Point mutations in an antibody Fv modelled against an acetyltransferase

The starting design is an antibody Fv whose heavy and light chains sit across a patch of an acetyltransferase made mostly of loops. All structures here are computed, and each mutation's effect on binding is assessed from the modelled interface rather than measured.

Target: MSKYNDLIDDATKLNEKELMEYYGYSGIFGRFQIRMKYINSWTLHRLAFSSPHSGFAIKMQRARGVEIGKNCHFNPYAFIDLIYPKLVHIEDNVTLGSFSMIFAHSNPTANLFLKNGEYPRKVGDVTIKSGAVINPGCIITSGVTIGKNSIVSPGSVVTQDVPDHCVVVGNPARVVKKIE

Starting design: VH: EVQLQESGPSLVKPSQTLSLTCSVTGDSAEYFSASWIRKFPGNKLEYMGYIGYDGDTLYHPSLKSRISITRDTSKNQYYLQLNSVTTEDTATYYCARPPLRYWGQGTSVTVSS VL: DIVLTQSPATLSVTPGDSVSLSCRASQSIINQLHWYQQKSHESPRLLIKYVFTLESGIPSRFSGSGSGTDFTLSINSVETEDFGMYFCQQGMRILKTFGGGTKLEIK

This is the structural model for those sequences.
């Protein structure tokens, strides 16, 4: 079989190809650019994640490409997507609780069968609108919008958009109250 | 609430530089990115390019030699420059905020002698 | 480059009809397909993100389907405010591309 480089069992080449296509890089130099982008993102994220100071954490997250508005508060140990930081949009007056996780993608990284089948890489912007509160231990999944002034209760897993002025709870998170 | 508004000349002569401004209210150009998109008279949309809050830019390959997207965070504005325009650059120009949810109202630009 | 081909170019319908608009990608874009509406003298408005997900405030008569290369926007029982242009847009790359558009007009 003369053209199976794109269909090899090792998902590493496919994962790199996906990133290079997303960023518009090509060739051996493009592979280097992708790796440097990841290392820079990971390094700055380590500094942000471990910081006890919200202002410093926000500065490090902005430096790696996360869009963060004014008057936000990041508690320690918040995790934001390492590969697609530019797809995370946090508007003004957002509170991000400790051990919250925000993912702008999903990918069965080591599994070429799933990637070629029903579970390819999915990439999706996450928007956390003004005044939203993400309580500790929450997981926000790719492509989700958290509405203005909404509250994501502790430990919630948000797989769907959250309307404005709502409280959501659970895994998967559901609206349990409107904020009047 | 974020609002974007394009402004600039409605008429530009061929070979000149088209310069447009996107003014932002409700959030900050310092912390958020923007895109420029145009709609041609045939109702075709073209994504022209992107500027990140960090100043990083990426341009449509067909425009790369003549396009420049910049910003002034102190004025809360983004700018589009398109050099050496022709009549084929006649379009309505929009600025938008990722994930292309917030759009300006657009500004119509005609390139003719 | 990823080319999005929309068909038909124009759809003439009577209010109350149900319609489907097609968008075909030149290569797989997985679920990275979004739909926009643009009415006369207005800016584009996001209708559907990631093939299926209605944007907040969009009526439930709009729905999306498809995957990979073939995608469909459906409008169940077209209303008079629905006439205008419809565009698909790919999100697979930082540099986005749009389809050629479908004009929905009154018969």
């Amino acid at each position: 079989m003369s053209k199976y480089n794109d269909l090899i069992d090792d998902a590493t080449k496919l994962n790199e190809k996906e990133l290079m296509e997303y960023y518009g890089y090509s060739g051996i130099f493009g592979r280097f650019q992708i790796r440097m982008k990841y290392i820079n993102s990971w390094t700055l994220h380590r500094l942000a994640f471990s910081s006890p100071h919200s202002g410093f954490a926000i500065k490090m997250q902005r430096a790696r490409g996360v869009e963060i508005g004014k008057n936000c508060h990041f508690n320690p140990y918040a995790f934001i997507d390492l590969i697609y930081p530019k797809l995370v949009h946090i508007e003004d007056n957002v509170t991000l609780g400790s051990f919250s996780m925000i993912f702008a993608h999903s990918n069965p990284t080591a599994n070429l069968f799933l990637k070629n089948g029903e579970y390819p890489r999915k990439v999706g912007d996450v928007t956390i609108k003004s005044g939203a509160v993400i309580n500790p231990g929450c997981i926000i999944t790719s492509g989700v919008t958290i509405g203005k002034n909404s509250i994501v209760s502790p430990g919630s897993v948000v797989t769907q958009d959250v309307p404005d002025h709502c409280v959501v709870v659970g895994n998967p998170a559901r609206v349990v109250k409107k904020i009047e | 609430e974020v609002q974007l508004q394009e402004s600039g000349p409605s008429l530009v002569k061929p070979s000149q530089t088209l310069s447009l401004t996107c003014s932002v209210t409700g959030d900050s150009a310092e912390y958020f990115s923007a895109s420029w998109i145009r709609k041609f008279p045939g109702n075709k949309l073209e994504y022209m390019g992107y500027i990140g809050y960090d100043g990083d830019t990426l341009y449509h390959p067909s425009l790369k030699s003549r396009i420049s997207i910049t910003r002034d965070t102190s004025k809360n504005q983004y700018y589009l420059q398109l050099n050496s325009v022709t009549t084929e650059d006649t379009a309505t120009y929009y600025c938008a905020r990722p994930p292309l949810r917030y759009w300006g109202q657009g500004t119509s630009v005609t390139v003719s002698s | 480059d990823i080319v999005l081909t929309q068909s038909p170019a124009t759809l003439s319908v009577t209010p109350g009809d149900s319609v489907s608009l097609s968008c075909r990608a030149s290569q797989s874009i997985i679920n990275q397909l979004h739909w926009y509406q643009q009415k006369s003298h207005e800016s584009p408005r996001l209708l559907i993100k990631y093939v299926f997900t209605l944007e907040s405030g969009i009526p439930s008569r709009f729905s999306g389907s498809g995957s990979g290369t073939d995608f469909t926007l459906s409008i169940n029982s077209v209303e008079t405010e629905d006439f205008g242009m419809y565009f698909c847009q790919q999100g697979m790359r930082i540099l986005k591309t749009f389809g050629g558009g479908t004009k929905l007009e009154i018969k």

Numbering runs sequentially along each chain; binder residues are labelled heavy or light, and unlabelled residues are the target's. Heavy CDR-H1 lies along E67 to K70, CDR-H2 meets R62 and K86, and CDR-H3 reaches E91, D125 and T127. Light CDR-L1 and CDR-L2 cover the loop from P120 to D125, while CDR-L3 rests against the helical residues E21 to Y23.

Heavy P99Q, in CDR-H3, is predicted to be deleterious. The proline packs against D125, and glutamine keeps that contact while adding a hydrogen bond to T127. Heavy R101 also loses its unfavorable proximity to K129. These apparent gains do not explain the result; a flexible, polar side chain may simply suit this position less well.

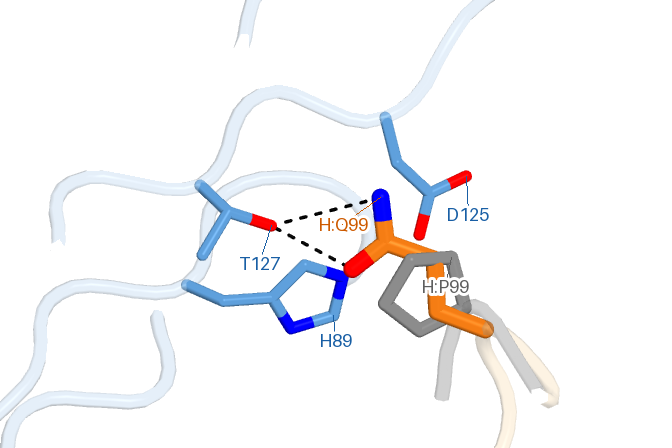
Heavy P99Q near target H89, D125 and T127, with the old side chain gray, the new one orange and target residues blue. Here and below, any dashes link polar atoms that lie close in one sampled model; the text counts only contacts that most of the models share.

Light I30Y, in CDR-L1, is predicted to be neutral. Both side chains rest on P120, so the larger ring finds no new partner. Elsewhere, heavy D56 loses its salt bridge to K86. The starting design is retained.

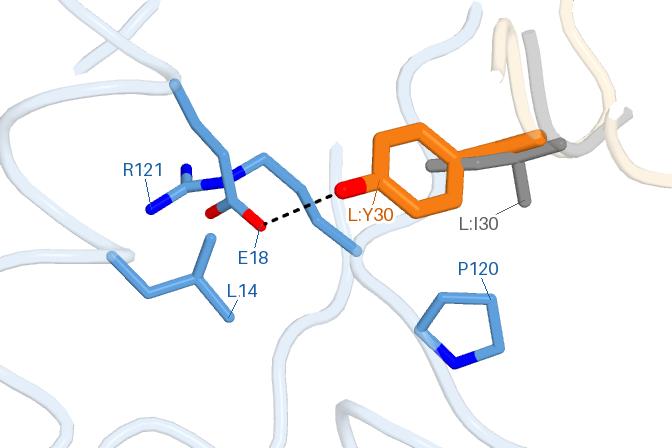
Light I30Y with target L14, E18, P120 and R121.

For light Y50N, in CDR-L2, the prediction is also neutral. Tyrosine lies against G124 and G143 and hydrogen-bonds to the backbone and side chain of D125, whereas the shorter asparagine only grazes V123, G124 and G143. Light Q32 also loses its backbone partner, V123. The tyrosine thus appears less important than its contacts suggest.

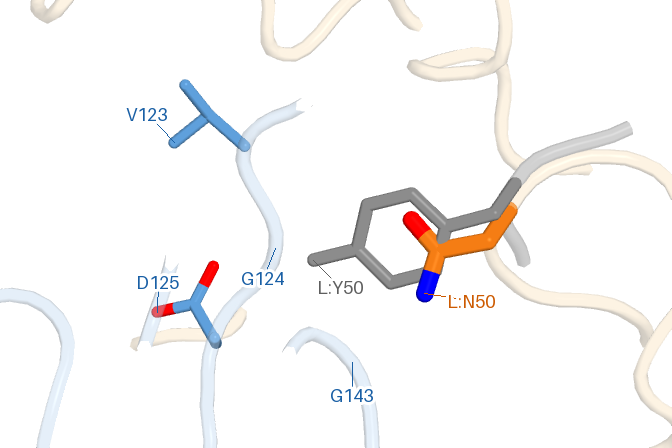
Light Y50N with target V123, G124, D125 and G143.

Heavy P99S is predicted to be deleterious. Serine hardly reaches D125, and other heavy-chain contacts loosen: heavy Y31 leaves G69, heavy F32 leaves I90, and heavy Y53 loses its hydrogen bond to the R62 backbone. A new salt bridge from heavy D56 to K37 evidently does not compensate.

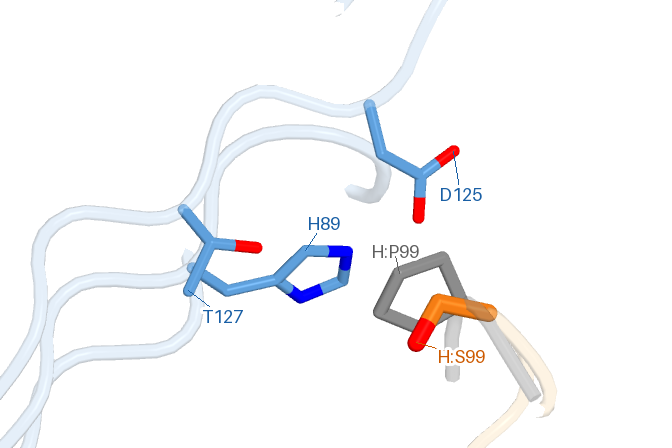
Heavy P99S with target H89, D125 and T127.

Heavy P99V gives a neutral prediction. Valine preserves the packing on D125, while CDR-H1 trades some contacts with G69, K70 and I90 for others around E91 and D92. Set beside glutamine and serine, this suggests that the position needs a compact, nonpolar side chain more than the proline ring itself. Proline stays.

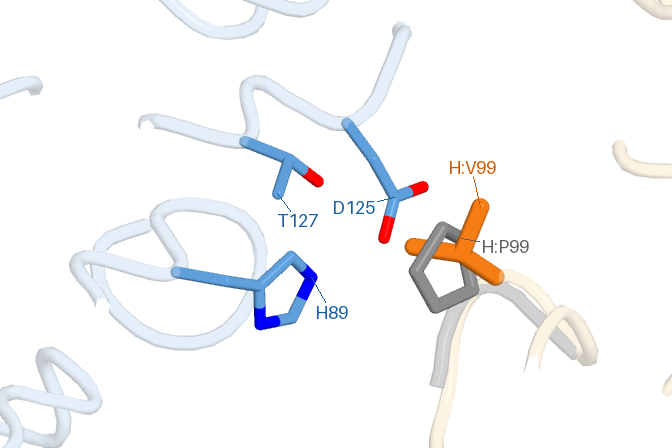
Heavy P99V with target H89, D125 and T127.

Light I94E, in CDR-L3, is predicted to be beneficial, and this mutant becomes the best design so far. Like isoleucine, glutamate packs against Y22 and Y23 and keeps the main-chain hydrogen bond to Y22. Heavy Y31 loses contact with I68. No new contact accounts for the gain, although the acid may benefit from the positive charge of nearby K86.

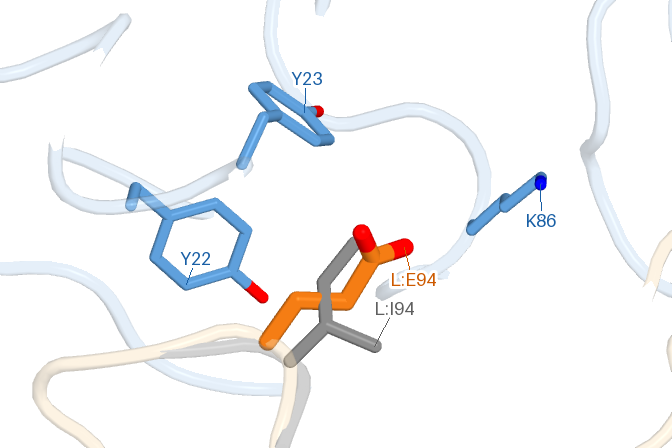
Light I94E with target Y22, Y23 and K86.

On this new background, heavy F32Y in CDR-H1 is predicted to be neutral. The ring stays on E67 and G69 but exchanges I90 for E91, and the tyrosine forms hydrogen bonds with the backbone and side chain of D92. These may only offset the lost nonpolar contact and the cost of shedding water, and phenylalanine is kept.

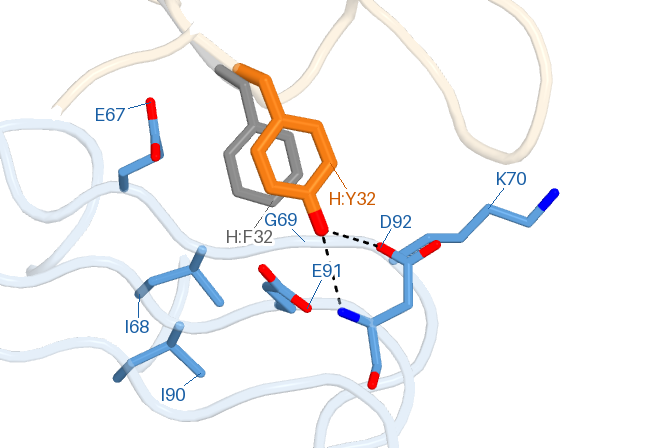
Heavy F32Y with target E67 to K70 and I90 to D92.

Light Y50F leaves predicted binding essentially unchanged. Phenylalanine still covers G124 and G143 but has no hydroxyl to bond with the D125 backbone. Elsewhere, heavy E1 gains a salt bridge to K148. As with asparagine, the hydrogen bond appears dispensable, though its removal brings no advantage.

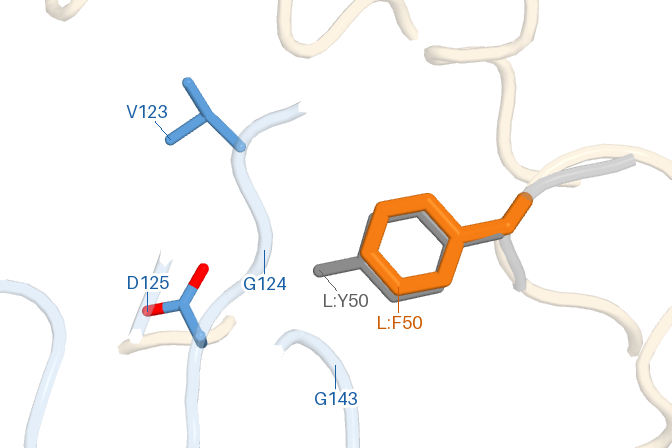
Light Y50F with target V123, G124, D125 and G143.

The predicted effect of heavy Y31L, in CDR-H1, is neutral. Leucine packs against R62, G69 and K70 just as tyrosine does, which suggests that nonpolar bulk is sufficient here without an aromatic ring. The mutation is not carried forward.

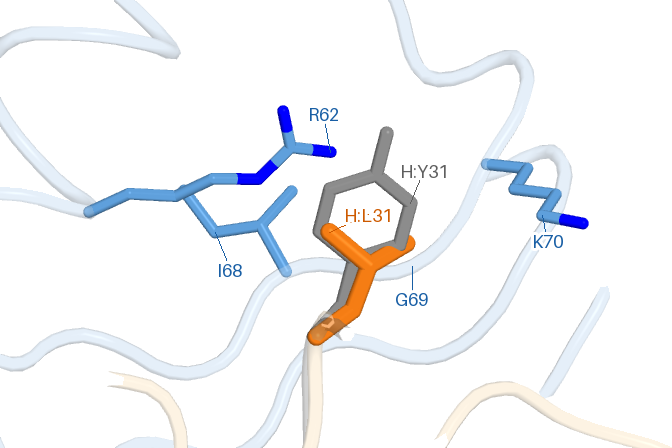
Heavy Y31L with target R62, I68, G69 and K70.

Light M92L, in CDR-L3, is predicted to be deleterious. Neither side chain does more than brush Y22, so direct contacts offer no explanation. Heavy Y53 loses its hydrogen bonds to the backbone of R62 and A63, and the branched leucine may fit less well within the antibody, indirectly shifting its loops.

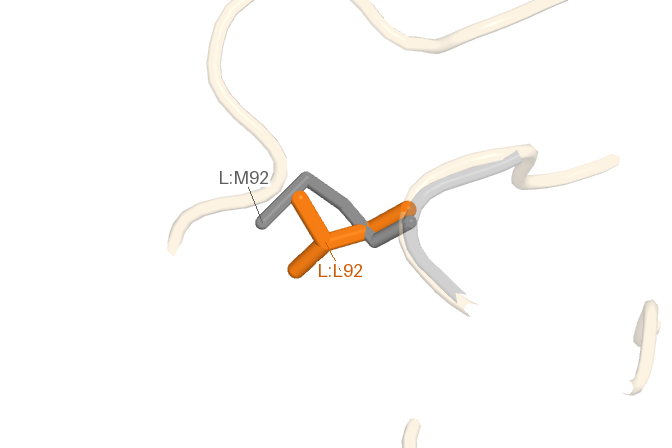
Light M92L, with no target residue near enough to be drawn.

Light E94W is predicted to be strongly deleterious, even though the main-chain hydrogen bond to Y22 and the packing on Y22 and Y23 persist. The contacts do not reveal the cause. Tryptophan removes the negative charge near K86 and may also be too bulky for the site.

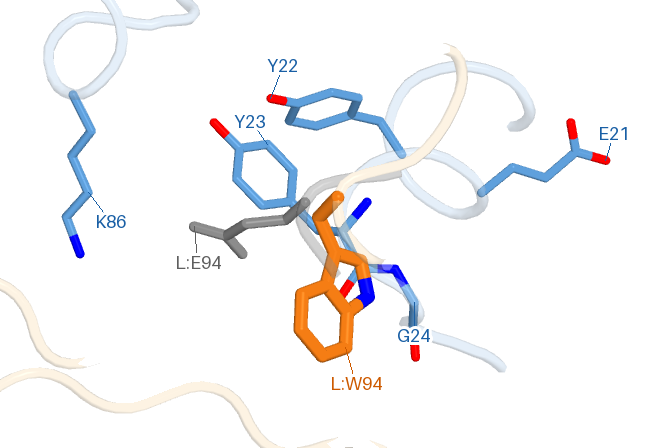
Light E94W with target E21 to G24 and K86.

Light N31H, in CDR-L1, is neutral in the prediction. Histidine rests against K122 as asparagine does. Heavy Y53 again loses its hydrogen bonds to R62 and A63, this time without a penalty, so that loss alone is unlikely to explain the light M92L result.

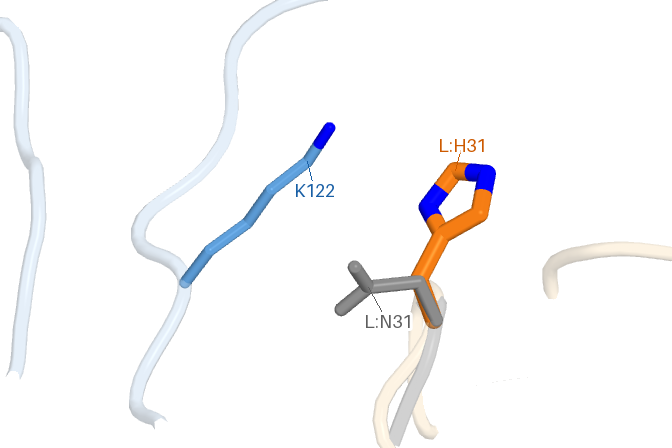
Light N31H with target K122.

A neutral effect is likewise predicted for light N31Q. The longer amide makes only marginal contact with K122, implying that this packing contributes little. Asparagine is retained.

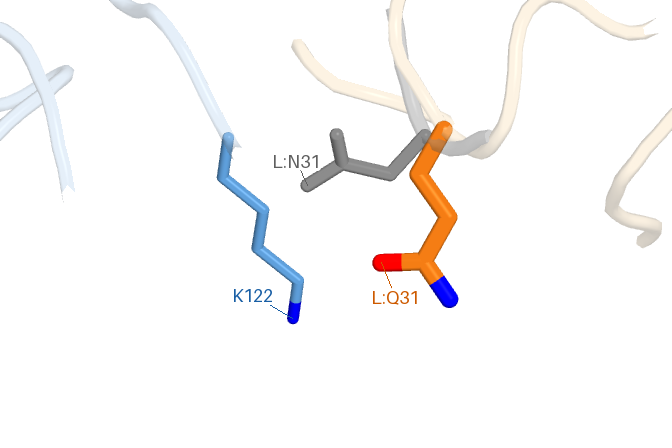
Light N31Q with target K122.

Light E94D is predicted to be deleterious. Aspartate keeps the contacts with Y22 and Y23 and forms a salt bridge to K86, but heavy D56 loses its own bridge to that lysine, so the pairing is merely transferred. Negative charge alone seems insufficient; the extra methylene of glutamate may let it lie along the tyrosines with its carboxylate better placed.

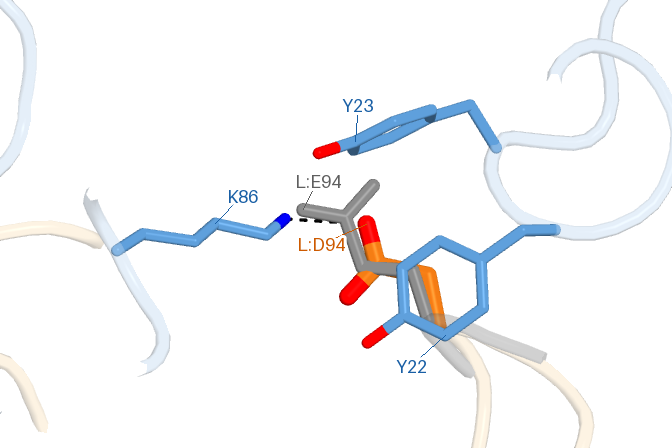
Light E94D with target Y22, Y23 and K86.

Heavy Y53L, in CDR-H2, is predicted to be beneficial and is carried forward. Tyrosine packs on R62 and G65 and hydrogen-bonds to the backbone of R62 and A63. Leucine gives up those bonds and packs on R62 and E67, plausibly fitting more snugly against the nonpolar stems of these charged side chains. Heavy E1 also gains a salt bridge to K148, though the same bridge accompanies the neutral light Y50F.

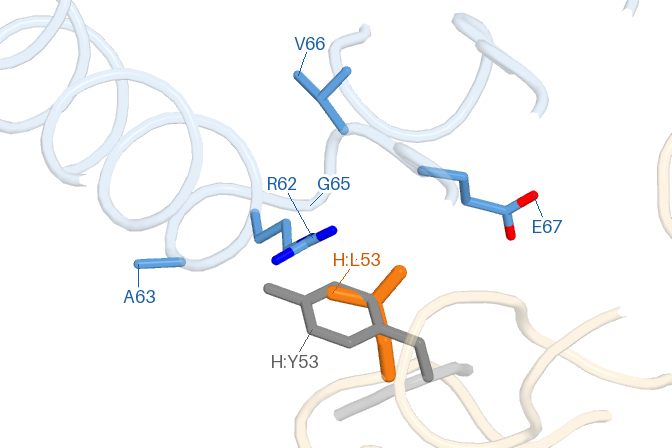
Heavy Y53L with target R62, A63 and G65 to E67.

The best design overall is light I94E + heavy Y53L. It is predicted to bind far better than the starting design, with a confidently modelled interface in which light E94 and heavy D56 both form salt bridges to K86.

Final design: VH: EVQLQESGPSLVKPSQTLSLTCSVTGDSAEYFSASWIRKFPGNKLEYMGYIGLDGDTLYHPSLKSRISITRDTSKNQYYLQLNSVTTEDTATYYCARPPLRYWGQGTSVTVSS VL: DIVLTQSPATLSVTPGDSVSLSCRASQSIINQLHWYQQKSHESPRLLIKYVFTLESGIPSRFSGSGSGTDFTLSINSVETEDFGMYFCQQGMRELKTFGGGTKLEIK

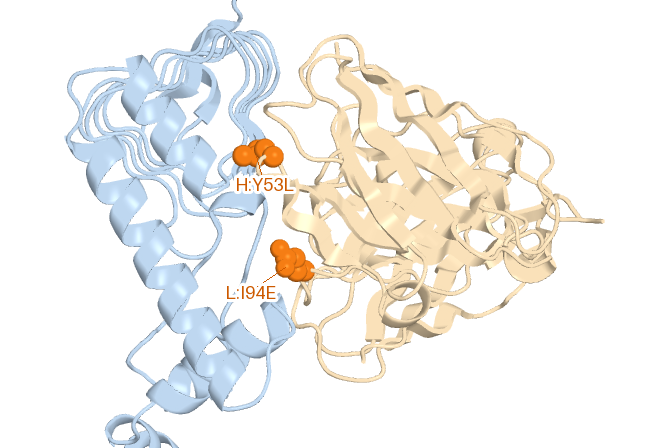
The final complex, with the target pale blue, the binder pale orange and the mutated side chains as orange spheres.

Against this target, the predictions favor glutamate at light 94, beside Y22, Y23 and K86; leucine at heavy 53, against R62 and E67; and a compact nonpolar residue, proline or valine, at heavy 99 over D125. Heavy 31 and 32 carry the packing along E67 to K70 and accept the similar bulky residues tested, while light 30, 31 and 50 tolerate change without gain. The final model also retains untested polar contacts: heavy S33 with E67, heavy R101 with T127 and T145, heavy Y102 with E91, and light K49 with D161. The predictions disfavor aspartate and especially tryptophan at light 94, glutamine or serine at heavy 99, and leucine in place of light M92. They give little reason to add a hydrogen bond or salt bridge for its own sake, since side-chain size and fit appear to matter more here.